Scientist: The target is a DUF1858 domain-containing protein: MDADKIPQEDLSTPTSDGLDLTDTITGETRLADLLRSYPWLRDKLQSINPAFKMLTTPFARLMIPKVSVAMMSERSGTDLEELITKLGQLIAEHERAK

The starting minibinder is: SPTPEEMRELEIAAKLLAEFYEKLKREDSKKVLKKYAKKLAKKVKSPKIRRIVMKIMNALVDIKERGEKVTKEQVVMALFMLFLIEQ

Folding the sequences together gives this model.
Amino acid sequence: MDADKIPQEDLSTPTSDGLDLTDTITGETRLADLLRSYPWLRDKLQSINPAFKMLTTPFARLMIPKVSVAMMSERSGTDLEELITKLGQLIAEHERAK
Amino acid sequence: SPTPEEMRELEIAAKLLAEFYEKLKREDSKKVLKKYAKKLAKKVKSPKIRRIVMKIMNALVDIKERGEKVTKEQVVMALFMLFLIEQ
Repeated sequence: MDADKIPQEDLSTPTSDGLDLTDTITGETRLADLLRSYPWLRDKLQSINPAFKMLTTPFARLMIPKVSVAMMSERSGTDLEELITKLGQLIAEHERAK
Repeated sequence: SPTPEEMRELEIAAKLLAEFYEKLKREDSKKVLKKYAKKLAKKVKSPKIRRIVMKIMNALVDIKERGEKVTKEQVVMALFMLFLIEQ
């Protein structure tokens, strides 16, 4: 009798396309969480802005736990929406090349 | 932004870290760390700046023990960036 308990597609679990990260990355996203998911990303951040080169140094271990995407934008002078877009592009490109 | 007093102490801390960086290359890490922890307590009064400098000195000892490399400029940059990041 309950054939229409699942009325629509909007209730599906997160899409199988895990590459839609620009929708989930915000200024509040923590760098530590991004790097836990994508450890290789640390070495690519400087391609977005040279100011991120410090995050490739051994001192990164002191900074990463305290840094959000908004703080990266503010300290580097990179526009926040541009930063979010470029982060998503790097992740999508890397995931396709695996 | 740092206040004028904080900026003055950051400059003192930067010179202290630059000296520590150079001494660490040539001397025993535990001895240099002990010497410079005492210098830090004497020259810098800000608890925030003291804490940050201690973190950087300990990280430099760890970096040396791992065979990793950093430049003096990166050490000084880490000081200012951590000051701006930490509350």

All structures and outcomes here are computed rather than measured, with each effect drawn from comparing predicted interfaces.

What happens to binding with glutamate in place of the binder's Lys55?

Colleague: Predicted binding increases. Lys55, on helix 3, puts a positive charge near the target's Lys66, and glutamate turns that likely repulsion into a salt bridge. The binder's Ala59 also gains contact with target Leu62. This variant becomes the running best.

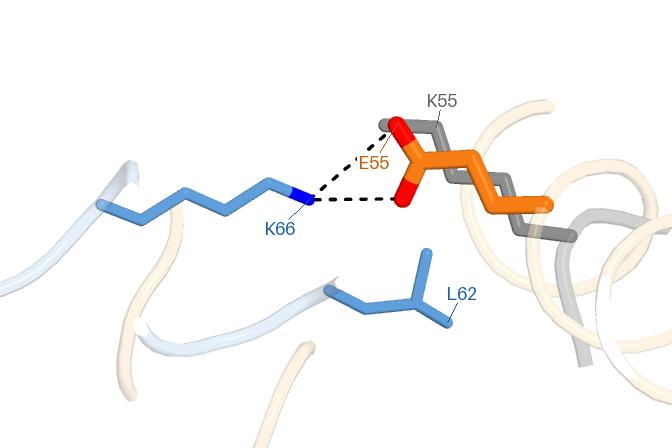
Glutamate (orange) in place of binder Lys55 (gray), with target Leu62 and Lys66 in blue. These views use one predicted model apiece and draw its polar contacts as dashes; the text follows the consensus of the predictions, so the two can differ.

Scientist: Is threonine in place of the binder's Val75 a favourable change?

Colleague: Yes, it is predicted to be favourable, and it carries forward. Both residues rest against target Phe59 from helix 4. Threonine keeps valine's branched shape while introducing a hydroxyl, but the contacts don't explain the gain.

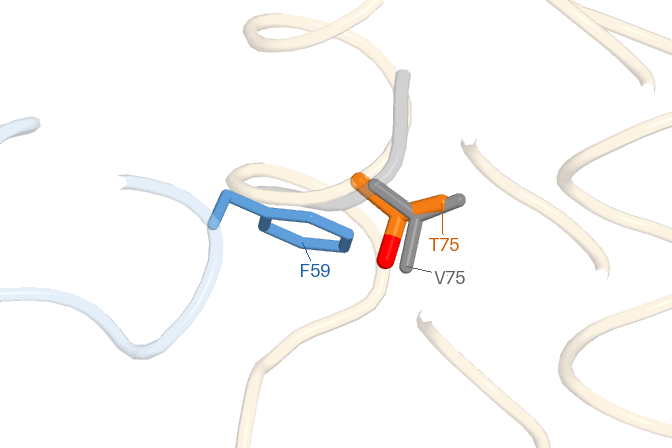
Threonine in place of binder Val75, with target Phe59.

Scientist: Would the binder lose grip with tyrosine in place of its Phe20?

Colleague: No, its modelled grip stays about the same. Neither ring makes lasting contact with the target from this helix 1 position. The running best keeps phenylalanine.

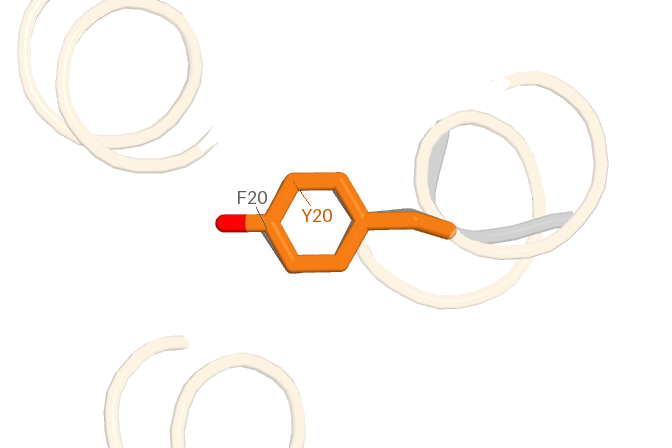
Tyrosine in place of binder Phe20, with no target residue close enough to draw.

Scientist: Does a binder with tryptophan in place of Glu55 and phenylalanine in place of Ala78 hold the target more firmly?

Colleague: No, far less firmly in the prediction. Trp55 gives up the salt bridge to target Lys66 and only grazes target Met63. On helix 4, Phe78 reaches beyond alanine's partner, target Phe59, to Met54 and Met63, while binder Leu82 and Ile85 lose hydrophobic contacts. The lost charge pair, crowding or both could be responsible.

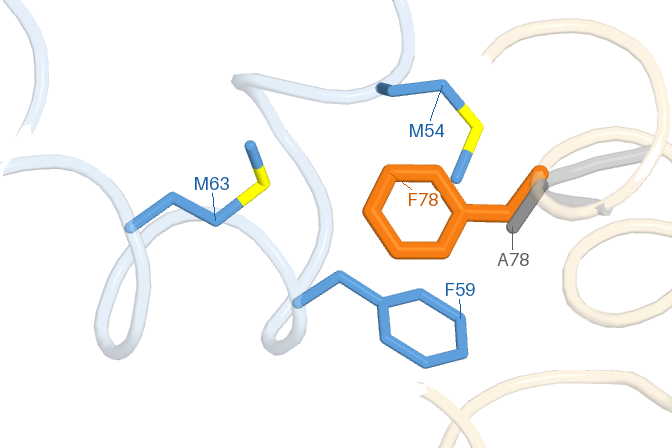
Phenylalanine in place of binder Ala78, with target Met54, Phe59 and Met63, and the old binder laid onto the new pose.

Scientist: Is leucine in place of the binder's Lys69 beneficial, detrimental or neutral?

Colleague: Neutral, as modelled. Either side chain merely brushes target Pro58 from this loop. A backbone hydrogen bond appears between binder Leu84 and target Arg75 without evident benefit, so Lys69 stays.

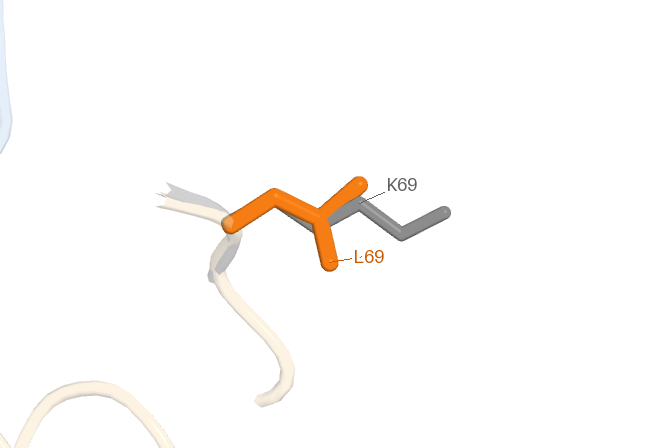
Leucine in place of binder Lys69, with no target residue near enough to show.

Scientist: What does glycine in place of the binder's Val70 do to binding?

Colleague: Predicted binding falls sharply. Valine lies against target Pro58 and Phe59, whereas the glycine variant cannot be placed reliably, so its contacts are unknown. Removing the side chain may both empty a hydrophobic contact and loosen the binder's loop.

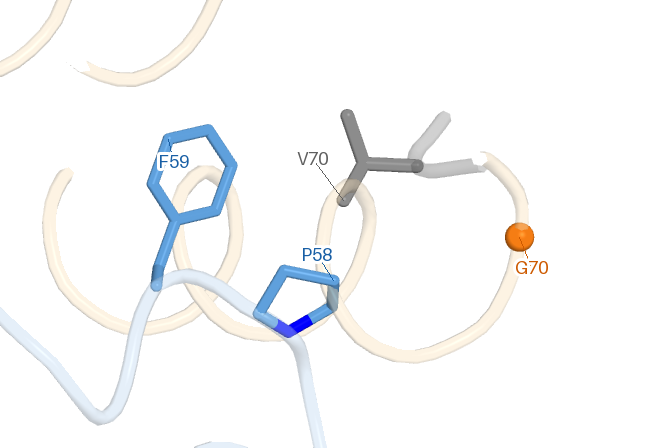
Glycine in place of binder Val70, laid onto the earlier design's pose, with target Pro58 and Phe59.

Scientist: Is it favourable to give the binder tyrosine in place of Ala78 and histidine in place of Leu82?

Colleague: No, the prediction is strongly unfavourable. Tyr78 spreads across target Met54, Phe59, Leu62 and Met63. Also on helix 4, His82 trades leucine's packing against target Leu62 and Met63 for a hydrogen bond to Lys66, and binder Ile85 loses target Met63 and Lys66. Added bulk and polarity may suit this hydrophobic patch poorly, though their effects can't be separated.

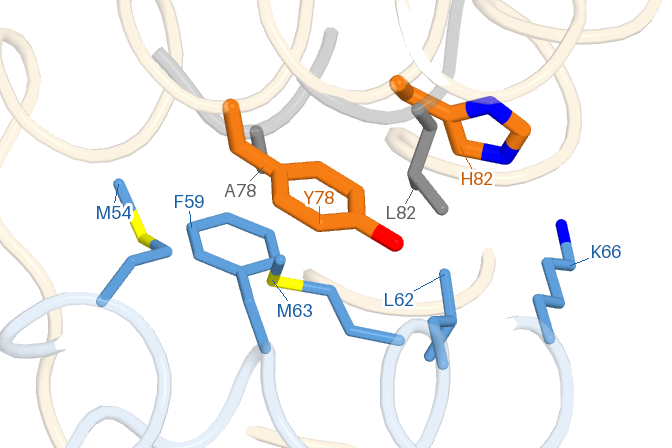
Tyrosine and histidine in place of binder Ala78 and Leu82, with target Met54, Phe59, Leu62, Met63 and Lys66.

Scientist: Would the binder's grip loosen with arginine in place of its Ile63 and glycine in place of its Glu86?

Colleague: Yes, it is expected to loosen greatly. Ile63, on helix 3, covers target Pro58 and Phe59, but arginine keeps only Pro58. Glycine, on helix 4, gives up Glu86's packing and salt bridge with target Lys66. Either loss could matter.

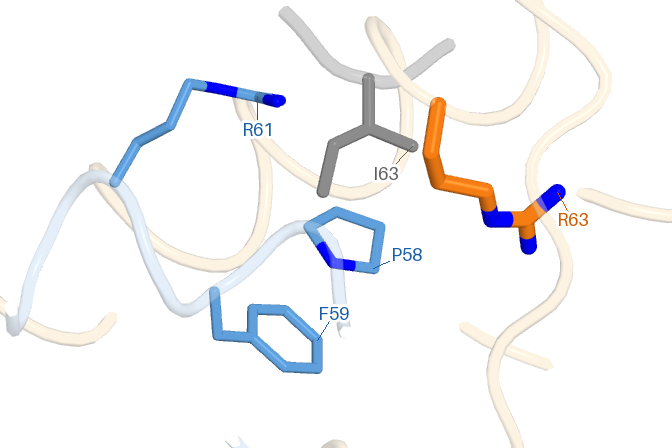
Arginine in place of binder Ile63, with target Pro58, Phe59 and Arg61.

Scientist: Does arginine in place of the binder's Glu55 leave the target more firmly bound than the running best does?

Colleague: No, less firmly, by the prediction. The salt bridge goes, and a positive charge again sits beside target Lys66. With lysine and arginine both trailing glutamate, charge seems to be what counts here.

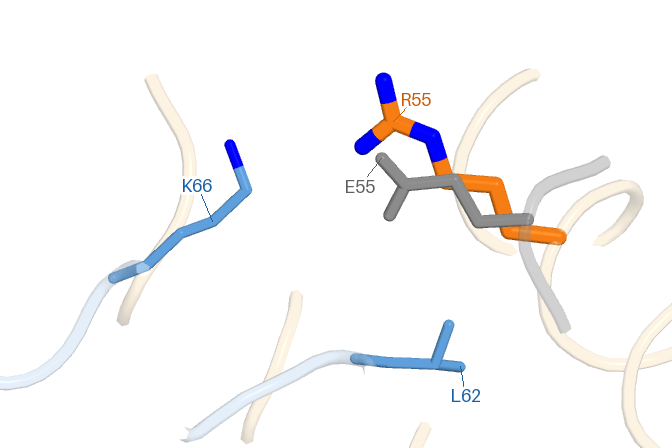
Arginine in place of binder Glu55, with target Leu62 and Lys66.

Scientist: Which label fits tyrosine in place of the binder's Val70: beneficial, detrimental or neutral?

Colleague: Neutral, as computed. Tyrosine keeps target Phe59 but lets go of Pro58. Phe59 also gains binder Gln74 while losing binder Ile56, Ala59 and Ile63, so the ring may compensate for packing it displaces. Valine stays.

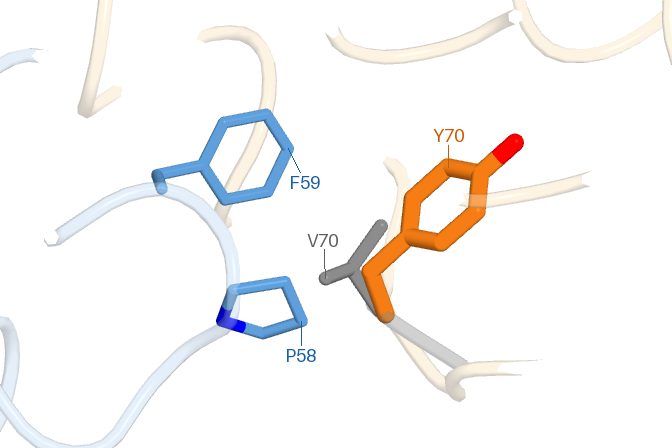
Tyrosine in place of binder Val70, with target Pro58 and Phe59.

Scientist: What happens if the binder has glutamate in place of Asp62 and lysine in place of Met77?

Colleague: Predicted binding increases. On helix 3, Asp62 has no stable partner in the running best, while the longer glutamate just reaches target Arg61. On helix 4, Lys77 lies against target Met54 as methionine does. Binder Gln74 gains target Met54 and Phe59, and binder Leu84 gains target Arg75. Neither substitution can take sole credit, and both join the running best.

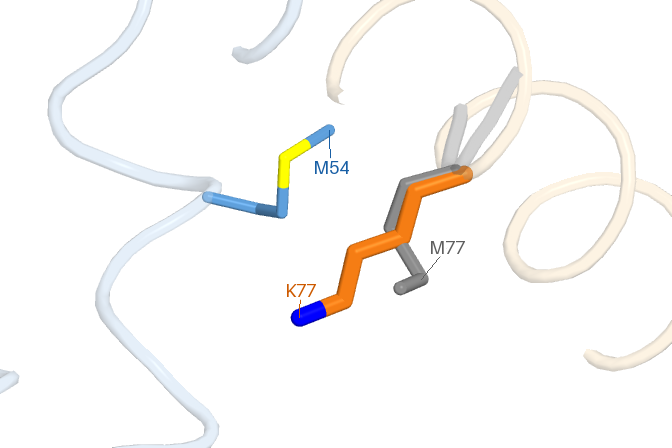
Lysine in place of binder Met77, with target Met54.

Scientist: Are leucine in place of Ile63 and tyrosine in place of Lys77 a favourable pair for the binder?

Colleague: No, they are predicted to be highly unfavourable. Leu63 keeps target Pro58 but loses Phe59, while Tyr77 retains target Met54. Binder Glu68 also loses its salt bridge to target Arg61. Isoleucine's branching may fit Phe59 better, but the tyrosine could contribute too.

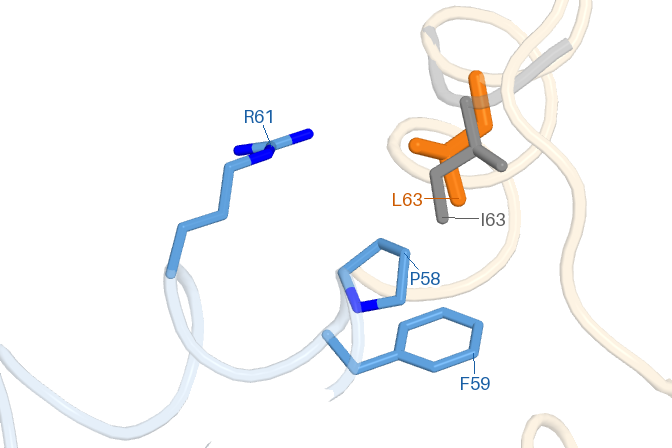
Leucine in place of binder Ile63, with target Pro58, Phe59 and Arg61.

Scientist: Would valine in place of the binder's Leu24 cost any grip?

Colleague: No, the computed grip is about the same. This helix 1 position has no consistent contact with the target before or after, and leucine is retained.

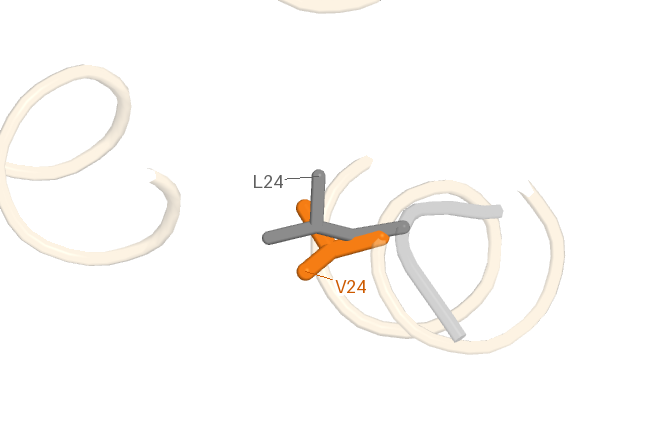
Valine in place of binder Leu24, with no target residue close enough to draw.

Scientist: Is the target held more firmly with alanine in place of the binder's Val32?

Colleague: No, about as firmly, as modelled. Neither residue engages the target from helix 2. Binder Glu55 and Ala59 slip off target Leu62 and Phe59 respectively, at no apparent cost. The running best is unchanged.

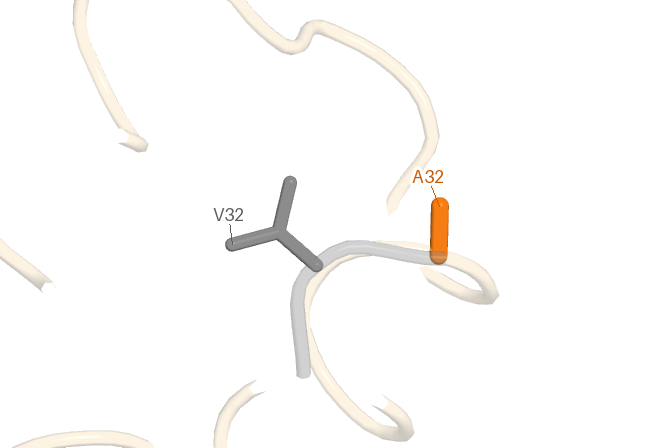
Alanine in place of binder Val32, with no target residue near enough to show.

Scientist: How would you label a binder variant with tyrosine in place of Lys77 and arginine in place of Leu82?

Colleague: Severely detrimental, in the prediction. Tyr77 still meets target Met54. Arg82 keeps leucine's partners, target Leu62 and Met63, but brings positive charge against target Lys66. The salt bridges from binder Glu55 to Lys66 and from binder Glu68 to target Arg61 both disappear. Repulsion is plausible, although tyrosine's share is unknown.

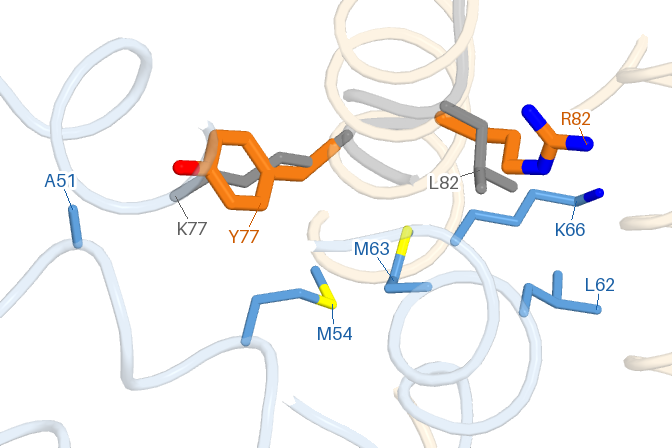
Arginine and tyrosine in place of binder Leu82 and Lys77, with target Ala51, Met54, Leu62, Met63 and Lys66.

Scientist: How does binding respond to tryptophan in place of the binder's Val70?

Colleague: It is predicted to drop steeply. Tryptophan keeps target Pro58 and Phe59 and adds Thr57, yet binder Gln74 and Lys77 lose target Met54, and binder Ile85 loses target Met71. Tyrosine is tolerated in an earlier design, so perhaps the larger double ring is enough to shift helix 4.

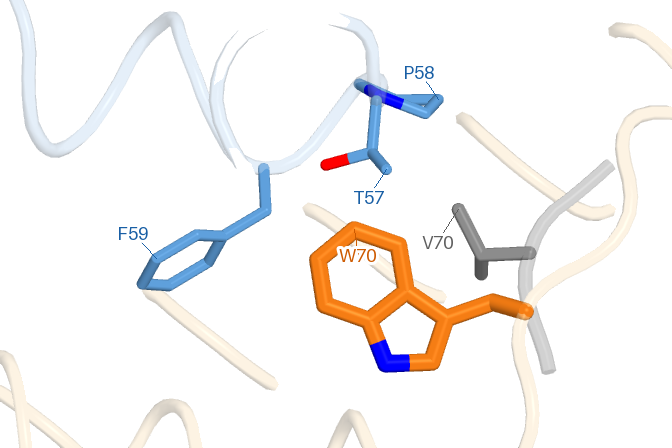
Tryptophan in place of binder Val70, with target Thr57, Pro58 and Phe59.

Scientist: Would tryptophan in place of Glu68 and tyrosine in place of Thr75 be favourable for the binder?

Colleague: No, unfavourable, as computed. In the loop, Trp68 still rests on target Pro58 but cannot form glutamate's salt bridge with Arg61. Tyr75 keeps target Phe59, while binder Ile56 and Gln74 lose it. The missing charge or crowding around Phe59 might explain the decline.

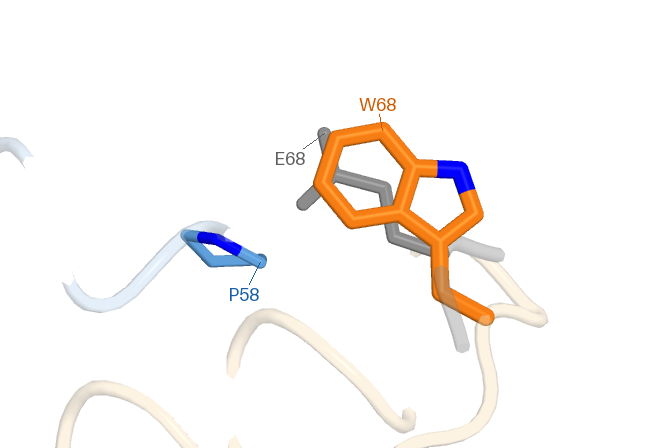
Tryptophan in place of binder Glu68, with target Pro58, and the old binder laid onto the new pose.

Scientist: Which design is best overall?

Colleague: The binder with glutamate in place of Lys55 and of Asp62, threonine in place of Val75 and lysine in place of Met77. Its predicted binding is far better than the starting design's, and its interface is modelled with confidence.

Its sequence is: SPTPEEMRELEIAAKLLAEFYEKLKREDSKKVLKKYAKKLAKKVKSPKIRRIVMEIMNALVEIKERGEKVTKEQTVKALFMLFLIEQ

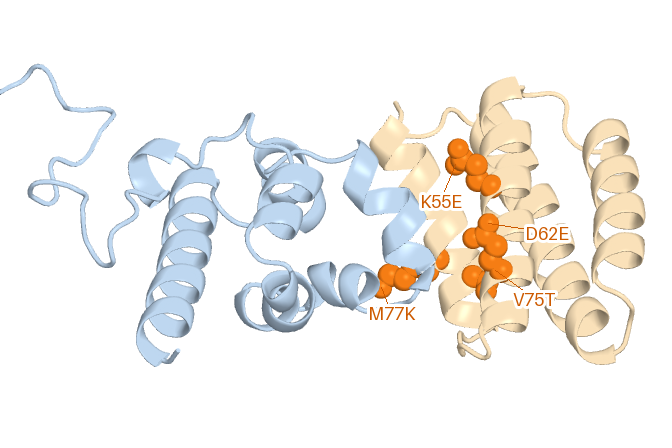
The final complex, with the target pale blue, the binder pale orange and side chains that differ from the start as orange spheres.

Scientist: What does this target want from a binder?

Colleague: The predictions favour a close hydrophobic fit bordered by acidic residues. Target Phe59 is enclosed by binder Ile56, Ala59, Leu60, Ile63, Val70, Gln74, Thr75 and Ala78. Binder Met81, Leu82 and Ile85 cover the neighbouring patch around target Met63. At the border, binder Glu55 and Glu86 pair with target Lys66, and binder Glu68 with target Arg61.

Single substitutions give the clearest guidance for the binder: glutamate rather than a positive residue at 55, threonine over valine at 75, and valine or tyrosine at 70, avoiding glycine and tryptophan. Those at 20, 24, 32 and 69 make little predicted difference.

Paired substitutions suggest, less certainly, keeping Glu62 with Lys77, isoleucine at 63, a small residue at 78, leucine at 82 and the acids at 68 and 86. Overall, the predictions favour keeping positive charge away from target Lys66 and avoiding large rings that gain their own contacts at their neighbours' expense.